Designing a nanobody against archaeal MoaE

The site on the target, the archaeal molybdenum cofactor biosynthesis protein MoaE, poses a mixed chemical problem. Aromatic rings and a proline lie among charged side chains and exposed backbone, so a binder has to cover nonpolar surface while satisfying the polar groups beside it. The structures and binding outcomes described here are all computer predictions, not measurements.

Target sequence: MIRVTKNDFSVEEELRHLKNPSVGGIVTFVGVVRAESEERLVDSMEIEVYPEMAEKQLQIIRGEAIKKFSVEEILIVHRYGDLMVGDNIVLIAVSARHRDSAFDACRYVIDELKKRVPIWKKEHTPTGACWVEVGRPDEN

Starting nanobody: QVQLQESGGGLVQAGGSLRLSCAASGSSSSINYGTWYRQAPGKQREWVATMNSESRAAYASSVEGRFTLSRDNAKNTVYLQMNSLKPEDTAVYYCNLYIRGEEYWGQGTQVTVSS

Here is the predicted structure of the unmutated complex.
């Protein structure tokens, strides 16, 4: 389940889509907008994605992870547009029979997303706007 | 009818440079996204770099710092400057452009980096 959207989302509501009697665990990663980035105070963030490309790459990454780790389902929701400090940016949720598979798949998905999905971020600070360098290791 | 013309590939020694070009003909509309992919023999096609409509580029970690994406709006052309080339950069490089919501692919250009 892949969604690239301007709309905000509820982590709790999204996780309901992973309900299944065979699921023993759900592992999630939630990226959020921080109030500080690289020693700057951040007021807000603009995120641009190439939605069609992002969806295609995320579908490929999801398929790889399901096959490689034999997990039940992978949910990915990634926002773009104008976000405020504290807003959710991305949810990666993996449901699996066993927790080791869920952790491994979740790690794989976030690592591959950072390598293969172009995402442009502009941080707005009290002194102006600054594009975050793309391709730098992301602490989120 | 939009057509893409890729050029600039070839054989180069390790440490050398090449500049790939991808020109769109048959449309006056500006490029929304310009992307380069590459595919080495026996491997899956991999993303290399994408440029958005504001001419900001994103790069795969394997090429960052060595490759630079640029554009010429008057010529409807996207360029990939490839510096400090390594044998592992050997691949067929494919240009992919989004113009007015439509996706177009180039035919591919071979880049071969000898050690």
């Amino acid at each position: 389940m892949i969604r690239v959207t301007k709309n905000d989302f509820s982590v709790e509501e999204e996780l309901r889509h992973l309900k299944n009697p065979s699921v023993g665990g759900i592992v999630t990663f939630v990226g959020v907008v921080r109030a500080e980035s690289e020693e700057r105070l951040v007021d807000s963030m603009e995120i641009e994605v190439y939605p069609e490309m992002a969806e295609k790459q995320l579908q490929i990454i999801r398929g790889e992870a399901i096959k490689k780790f034999s997990v039940e389902e992978i949910l990915i929701v990634h926002r773009y547009g104008d976000l405020m400090v504290g807003d959710n940016i991305v949810l990666i949720a993996v449901s699996a029979r066993h927790r080791d598979s869920a952790f491994d798949a979740c790690r794989y998905v976030i690592d591959e997303l950072k390598k293969r999905v172009p995402i442009w971020k502009k941080e707005h600070t009290p002194t102006g706007a600054c594009w975050v360098e793309v391709g730098r290791p992301d602490e989120n | 009818q939009v057509q893409l013309q890729e050029s600039g590939g070839g054989l180069v020694q390790a440490g050398g440079s090449l500049r790939l070009s991808c020109a769109a003909s048959g449309s006056s509309s500006s490029i929304n996204y310009g992307t380069w992919y590459r595919q080495a023999p026996g491997k899956q096609r991999e993303w290399v770099a994408t440029m958005n409509s504001e001419s900001r580029a994103a790069y795969a970690s394997s090429v960052e710092g060595r490759f630079t994406l640029s554009r010429d709006n008057a010529k409807n052309t996207v360029y990939l400057q490839m510096n400090s080339l390594k044998p592992e950069d050997t691949a067929v490089y494919y240009c992919n452009l989004y113009i007015r919501g439509e996706e177009y692919w180039g035919q591919g250009t071979q880049v071969t980096v000898s050690s």

Residues are numbered sequentially along each chain, not by an antibody scheme. In the starting model, binder Tyr33 and Asn52 both hydrogen bond to target Glu48, while binder Trp47, Thr50 and Ala58 lie against target Pro118. Each step edits the parent sequence, meaning the best binder so far, and is compared with it.

Step 1. Predicted affinity following the edit of asparagine 32 to glutamate turns out about the same. Neither side chain makes a lasting contact from this CDR1 position, so the new charge has no evident partner. Elsewhere, binder Tyr33 picks up packing on target Val49 and binder Glu103 a hydrogen bond to target Tyr50, with no clear benefit. The parent sequence stays.

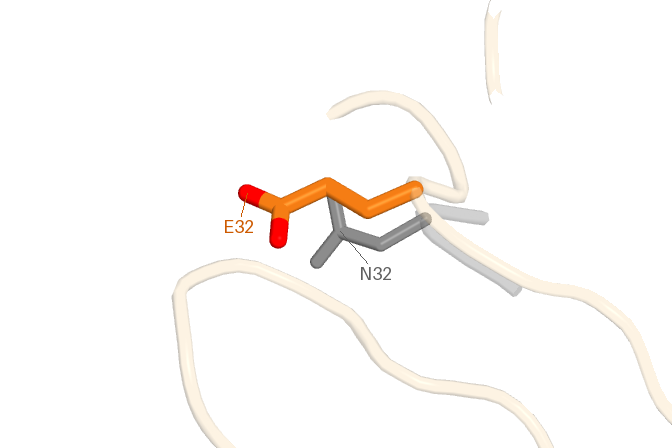
Asparagine 32 to glutamate, with the old side chain gray and the new one orange; target residues, blue in these close-ups, are too distant to appear here. Here and below, any dashes link polar atoms that lie close in one sampled model; only those that persist from model to model count as bonds in the text.

Step 2. What happens to modelled binding with arginine 56 to tyrosine is that it goes down. In CDR2, both residues hydrogen bond through their backbone to target Trp120 and rest against target Trp131, and the variant even adds a hydrogen bond from binder Glu54 to Trp131. The contacts therefore do not explain the loss, although arginine's positive charge may suit the tryptophan ring better than a neutral side chain does. The edit is dropped.

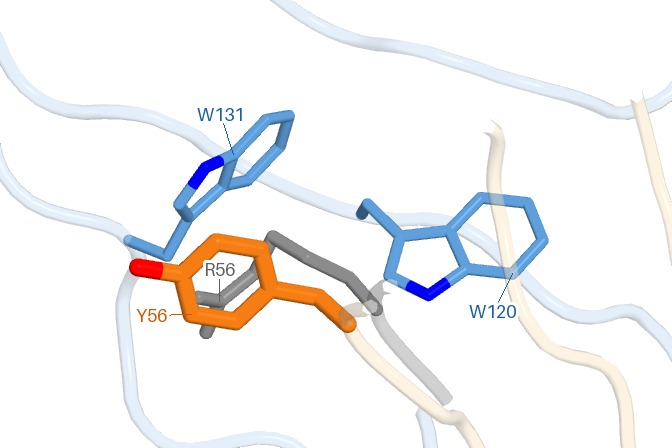
Arginine 56 to tyrosine, beside target Trp120 and Trp131.

Step 3. Once asparagine 52 to glutamate, asparagine 96 to serine and tyrosine 98 to phenylalanine are in the sequence, affinity is expected to be far lower. The variant has no reliable placement, so only the old contacts can be read. Binder Asn52 hydrogen bonds to target Glu48 and packs on Trp120; glutamate would replace that donor with a second negative charge. In CDR3, Asn96 only grazes target Tyr50, while Tyr98 lies against target Tyr50 and Glu52. Repulsion at position 52 is a plausible cause, but it is not isolated, and none of the edits is kept.

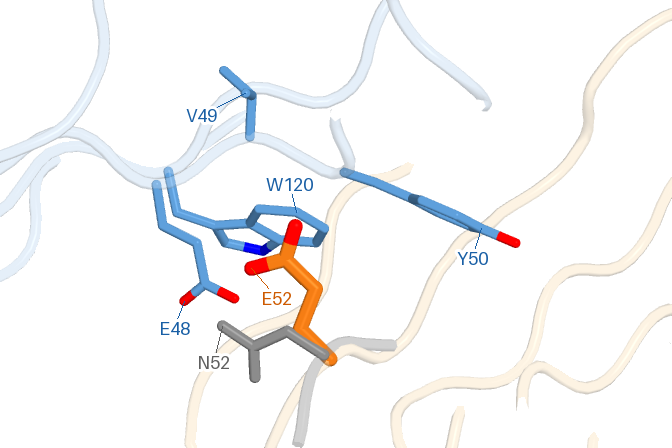
Asparagine 52 to glutamate, overlaid on the parent's pose near target Glu48, Tyr50 and Trp120.

Step 4. The variant with tyrosine 33 to leucine, tyrosine 59 to serine and asparagine 96 to aspartate, modelled against the target, shows a large loss in affinity. Its position on the target is uncertain. In the parent sequence, Tyr33 of CDR1 hydrogen bonds to target Glu48 and the Val49 backbone, and packs on target Tyr50 and Trp120. Leucine offers neither the hydroxyl nor the flat ring. Binder Tyr59 and Asn96 make only glancing contact, which makes position 33 the leading suspect, though the edits cannot be separated. All are dropped.

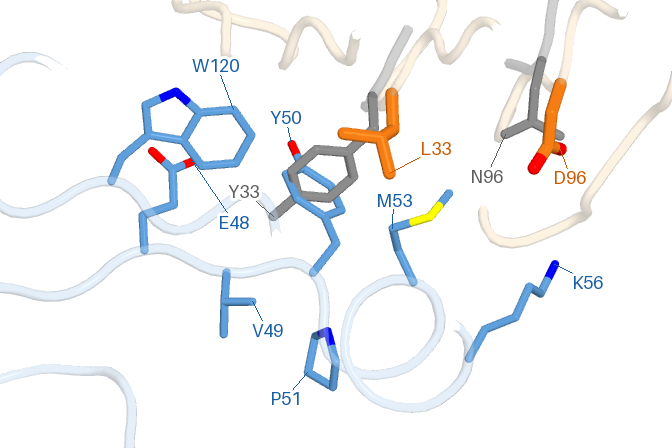
Tyrosine 33 to leucine and asparagine 96 to aspartate, with target Glu48, Val49, Tyr50 and Trp120 among the residues drawn.

Step 5. In comparison to the parent sequence, the binder carrying serine 30 to proline, asparagine 32 to serine and alanine 58 to glycine shows a predicted loss of affinity. No dependable pose emerges. The two CDR1 positions have no steady hold on the target, though proline could alter the loop's shape. Ala58 in CDR2 touches target Pro118, Trp120 and Val134, and glycine removes its methyl group. This step alone cannot say which change matters, and the parent sequence stands.

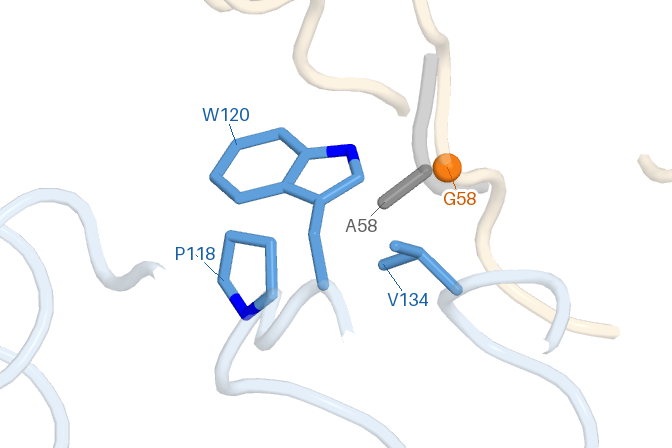
Alanine 58 to glycine, near target Pro118, Trp120 and Val134.

Step 6. The effect of alanine 58 to glycine alone is computed to be unfavorable for binding. The pose is again unresolved, and this edit is enough to produce a loss without the CDR1 changes. The likely reason is that the methyl group fills nonpolar space among target Pro118, Trp120 and Val134, although glycine may also loosen the binder's backbone. Alanine stays.

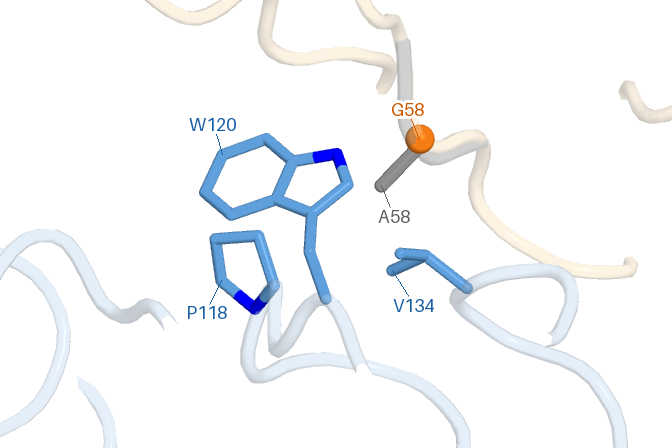
Alanine 58 to glycine as a single edit, with target Pro118, Trp120 and Val134.

Step 7. Predicted affinity following alanine 58 to tyrosine turns out higher. Tyrosine retains alanine's contacts, extends to target Lys115, Val117 and Ile119, and hydrogen bonds to the Ile119 backbone. The surroundings adjust too. Binder Glu54 gains a salt bridge with target Lys122, binder Trp47 moves from target Pro118 toward Gln57, and binder Thr50 meets target Tyr50, while binder Glu103 loses its salt bridge with target Lys56. Taken with the glycine result, this suggests that the loop around target Pro118 rewards a side chain that covers it and can pair with its backbone. This variant becomes the parent sequence.

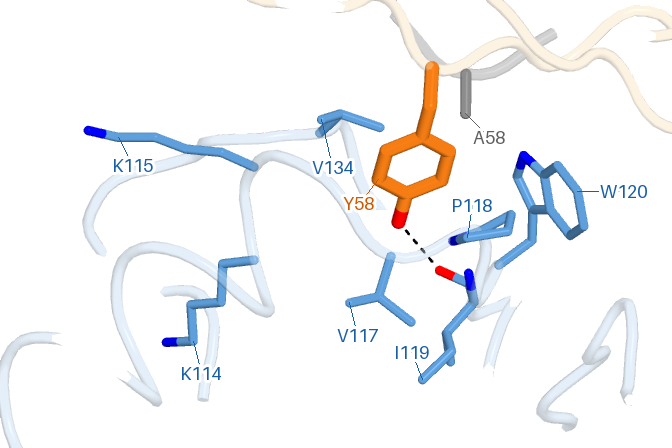
Alanine 58 to tyrosine, beside target Lys115, Val117, Pro118, Ile119, Trp120 and Val134.

Step 8. With serine 28 to isoleucine, asparagine 32 to glutamate and tyrosine 98 to leucine, what happens to predicted binding is that it drops sharply. The model cannot settle on a complex. Of the replaced residues, only Tyr98 steadily touches the target, at Tyr50, and glutamate 32 is neutral by itself in step 1. Changed packing at position 98 or an altered CDR1 shape could contribute, but the contacts do not account for so large a fall. The variant is set aside.

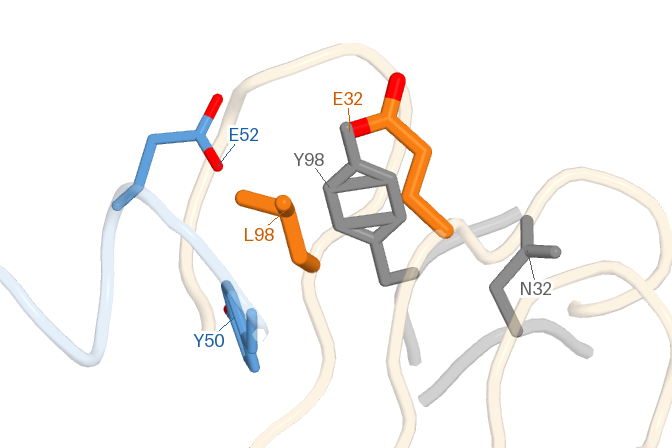
Tyrosine 98 to leucine and asparagine 32 to glutamate, shown with target Tyr50 and Glu52.

Step 9. Once glutamate 54 to serine is in the sequence, affinity is predicted to be much lower. In the parent's CDR2, Glu54 forms a salt bridge with target Lys122 and both hydrogen bonds to and packs on target Trp131. Serine is short and uncharged, and the variant finds no convincing pose. The loss belongs to this edit, but whether it reflects charge, lost contacts or loop shape is open. Glutamate is retained.

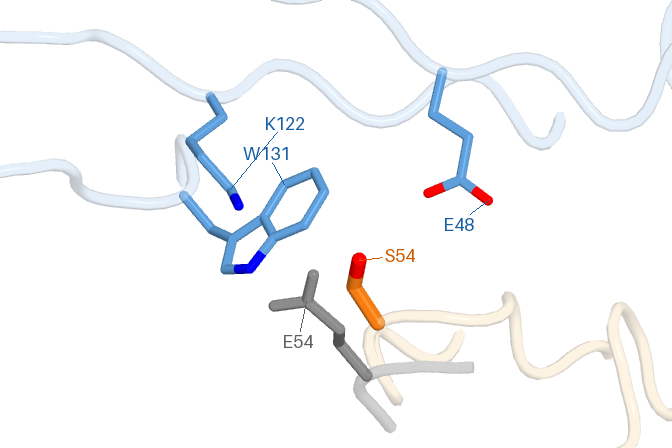
Glutamate 54 to serine, superimposed on the parent's pose near target Glu48, Lys122 and Trp131.

Step 10. The variant with asparagine 52 to leucine, arginine 56 to lysine and glutamate 103 to aspartate, set against the target, shows a large computed loss in affinity. Its binding geometry is undetermined. Leucine cannot make Asn52's hydrogen bond to target Glu48. Lysine keeps the charge of Arg56 but lacks its flat guanidinium group; in this parent the arginine packs on target Trp120 and Trp131 and pairs with Glu133. Aspartate shortens binder Glu103, which hydrogen bonds to target Tyr50. Any of these could matter, and none is kept.

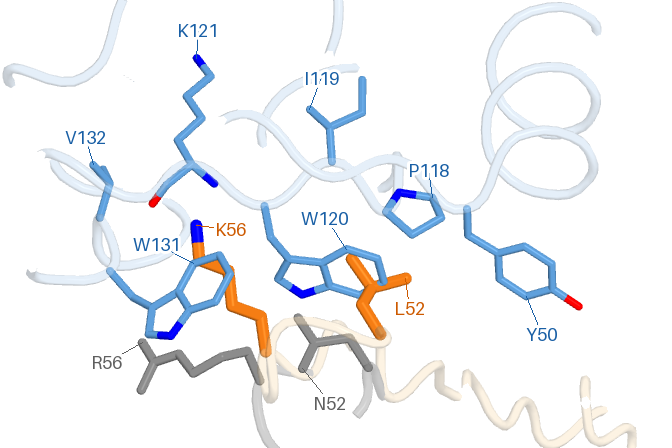
Arginine 56 to lysine and asparagine 52 to leucine, laid over the parent's pose near target Tyr50, Trp120 and Trp131.

Step 11. Relative to the parent sequence, the binder carrying tyrosine 33 to serine, glutamate 54 to lysine and arginine 56 to asparagine shows a severe loss of predicted affinity. No trustworthy complex is found. Serine is probably too short to reach Tyr33's partners, lysine puts a positive charge where glutamate pairs with target Lys122, and asparagine gives up arginine's charge and length beside target Trp131. With several contacts disturbed at once, the blame cannot be divided. The parent sequence is unchanged.

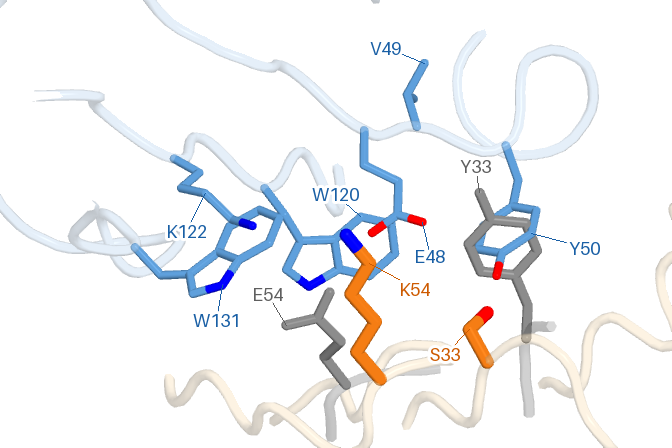
Tyrosine 33 to serine and glutamate 54 to lysine, with target Glu48, Tyr50, Trp120, Lys122 and Trp131.

Step 12. The joint effect of glutamate 54 to aspartate, tyrosine 58 to glutamine and tyrosine 98 to leucine is predicted to be favorable for binding. Gln58 covers less surface than tyrosine but still packs on target Pro118, Ile119 and Trp120 and hydrogen bonds to the Ile119 backbone. Leu98 keeps the contact with target Tyr50. Binder Trp47 and Thr50 settle onto target Pro118 while giving up other contacts, and binder Ser61 gains a backbone-to-backbone hydrogen bond with target Lys115. Asp54 loses the links to target Lys122 and Trp131 and sits near the like charge of target Glu48, so those links appear dispensable here and may not be the whole explanation for step 9. Better seating on the Pro118 loop may outweigh these costs, but no single edit can be credited. All three enter the parent sequence.

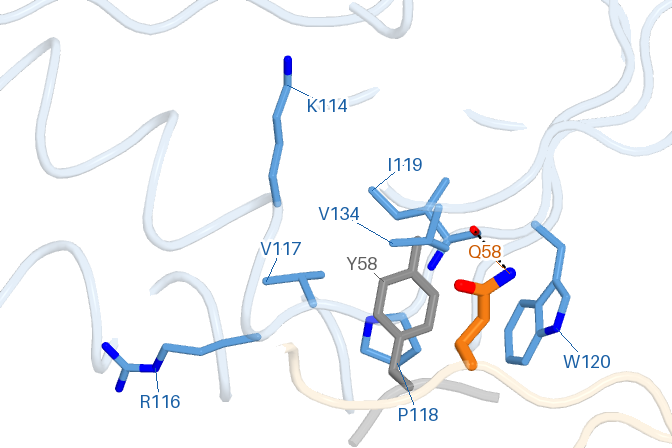
Tyrosine 58 to glutamine, near target Pro118, Ile119, Trp120 and Val134.

Step 13. Modelled affinity following tyrosine 33 to tryptophan turns out far lower. The variant cannot be placed with confidence. Tryptophan is still aromatic, but it is bulkier and has no hydroxyl to reproduce the hydrogen bonds to target Glu48 and the Val49 backbone. This single edit suggests that the space by target Tyr50 and Trp120 needs tyrosine's particular shape and polar tip. Tyrosine stays.

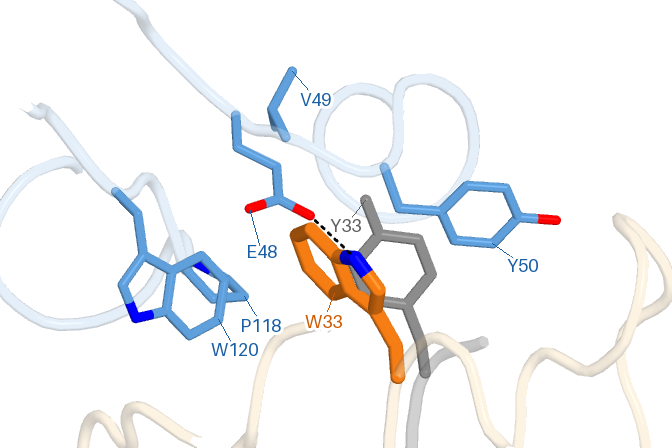
Tyrosine 33 to tryptophan, among target Glu48, Val49, Tyr50 and Trp120.

Step 14. With tyrosine 33 to phenylalanine, asparagine 52 to serine and glycine 101 to histidine, what happens to computed binding is that it falls steeply. The pose is again unreliable. Phenylalanine keeps the ring without the hydroxyl, and serine shortens the other side chain that hydrogen bonds to target Glu48. Gly101 in CDR3 has no regular target contact. Leaving Glu48 without its partners is a reasonable explanation, though these edits are not tested apart. The variant is dropped.

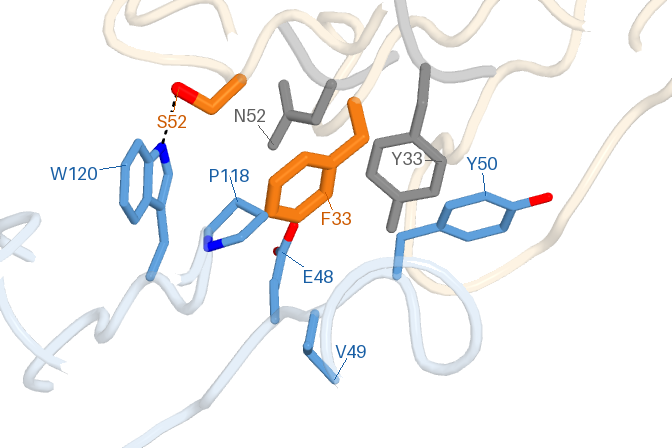
Tyrosine 33 to phenylalanine and asparagine 52 to serine, near target Glu48, Val49, Tyr50 and Trp120.

Step 15. Once serine 28 to isoleucine is in the sequence, affinity is expected to be higher. Neither residue holds a contact with the target, so the gain has no direct explanation. Elsewhere, the close approach of binder Asp54 to target Glu48 disappears, as does the hydrogen bond from binder Glu103 to target Tyr50. A small shift that eases charge repulsion is possible. The edit is kept. Both Ile28 and Leu98 also occur in the much weaker prediction of step 8, a reminder that an edit's effect can depend on the sequence around it.

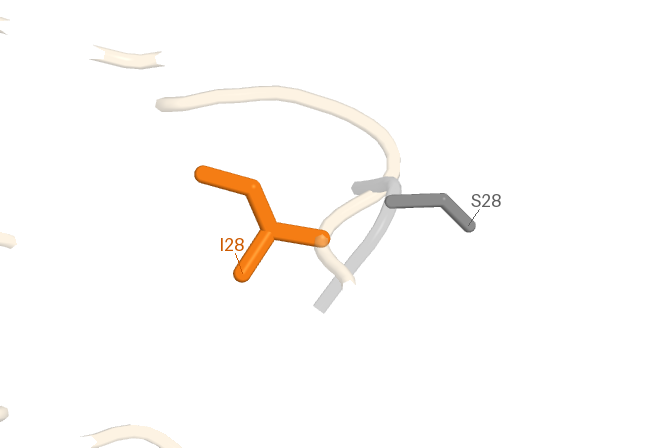
Serine 28 to isoleucine, with no target residue near enough to be drawn.

The best design overall carries Ile28, Asp54, Gln58 and Leu98. Its interface is modelled with confidence, and it is predicted to bind far better than the starting nanobody.

Final sequence: QVQLQESGGGLVQAGGSLRLSCAASGSISSINYGTWYRQAPGKQREWVATMNSDSRAQYASSVEGRFTLSRDNAKNTVYLQMNSLKPEDTAVYYCNLLIRGEEYWGQGTQVTVSS

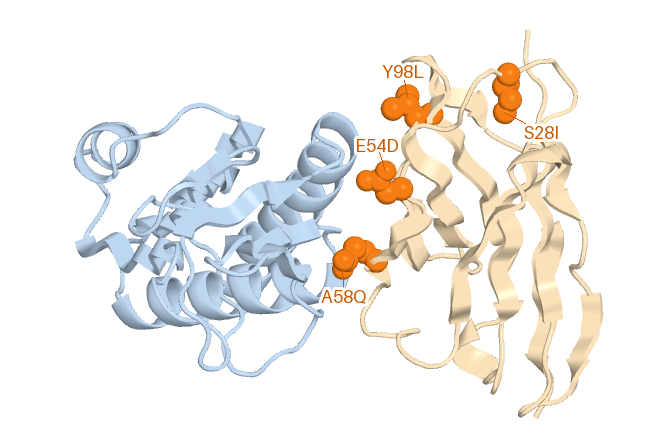
The final complex, with the target pale blue, the binder pale orange and the side chains that differ from the start as orange spheres.

The predictions favor a binder that pairs hydrogen bond donors with target Glu48 while covering target Tyr50, Pro118 and Trp120. Tyrosine at binder position 33 and asparagine at 52 supply the donors. Every variant replacing either fares much worse, although only tryptophan 33 is tested alone. Binder Trp47, Thr50 and position 58 cover the Pro118 loop, with Ser61 bonding to the backbone of target Lys115. Position 58 does best with a larger side chain bearing a polar tip, tyrosine or glutamine, although the hydrogen bond to target Ile119 is not evident in the final model. Arginine is preferred at 56, against target Trp131. Position 54 is acidic in every favored design, even without a salt bridge, and leucine can serve at 98 against target Tyr50. The predictions argue against glycine at 58, serine at 54, tyrosine at 56, and any edit that takes a hydrogen bond partner away from target Glu48.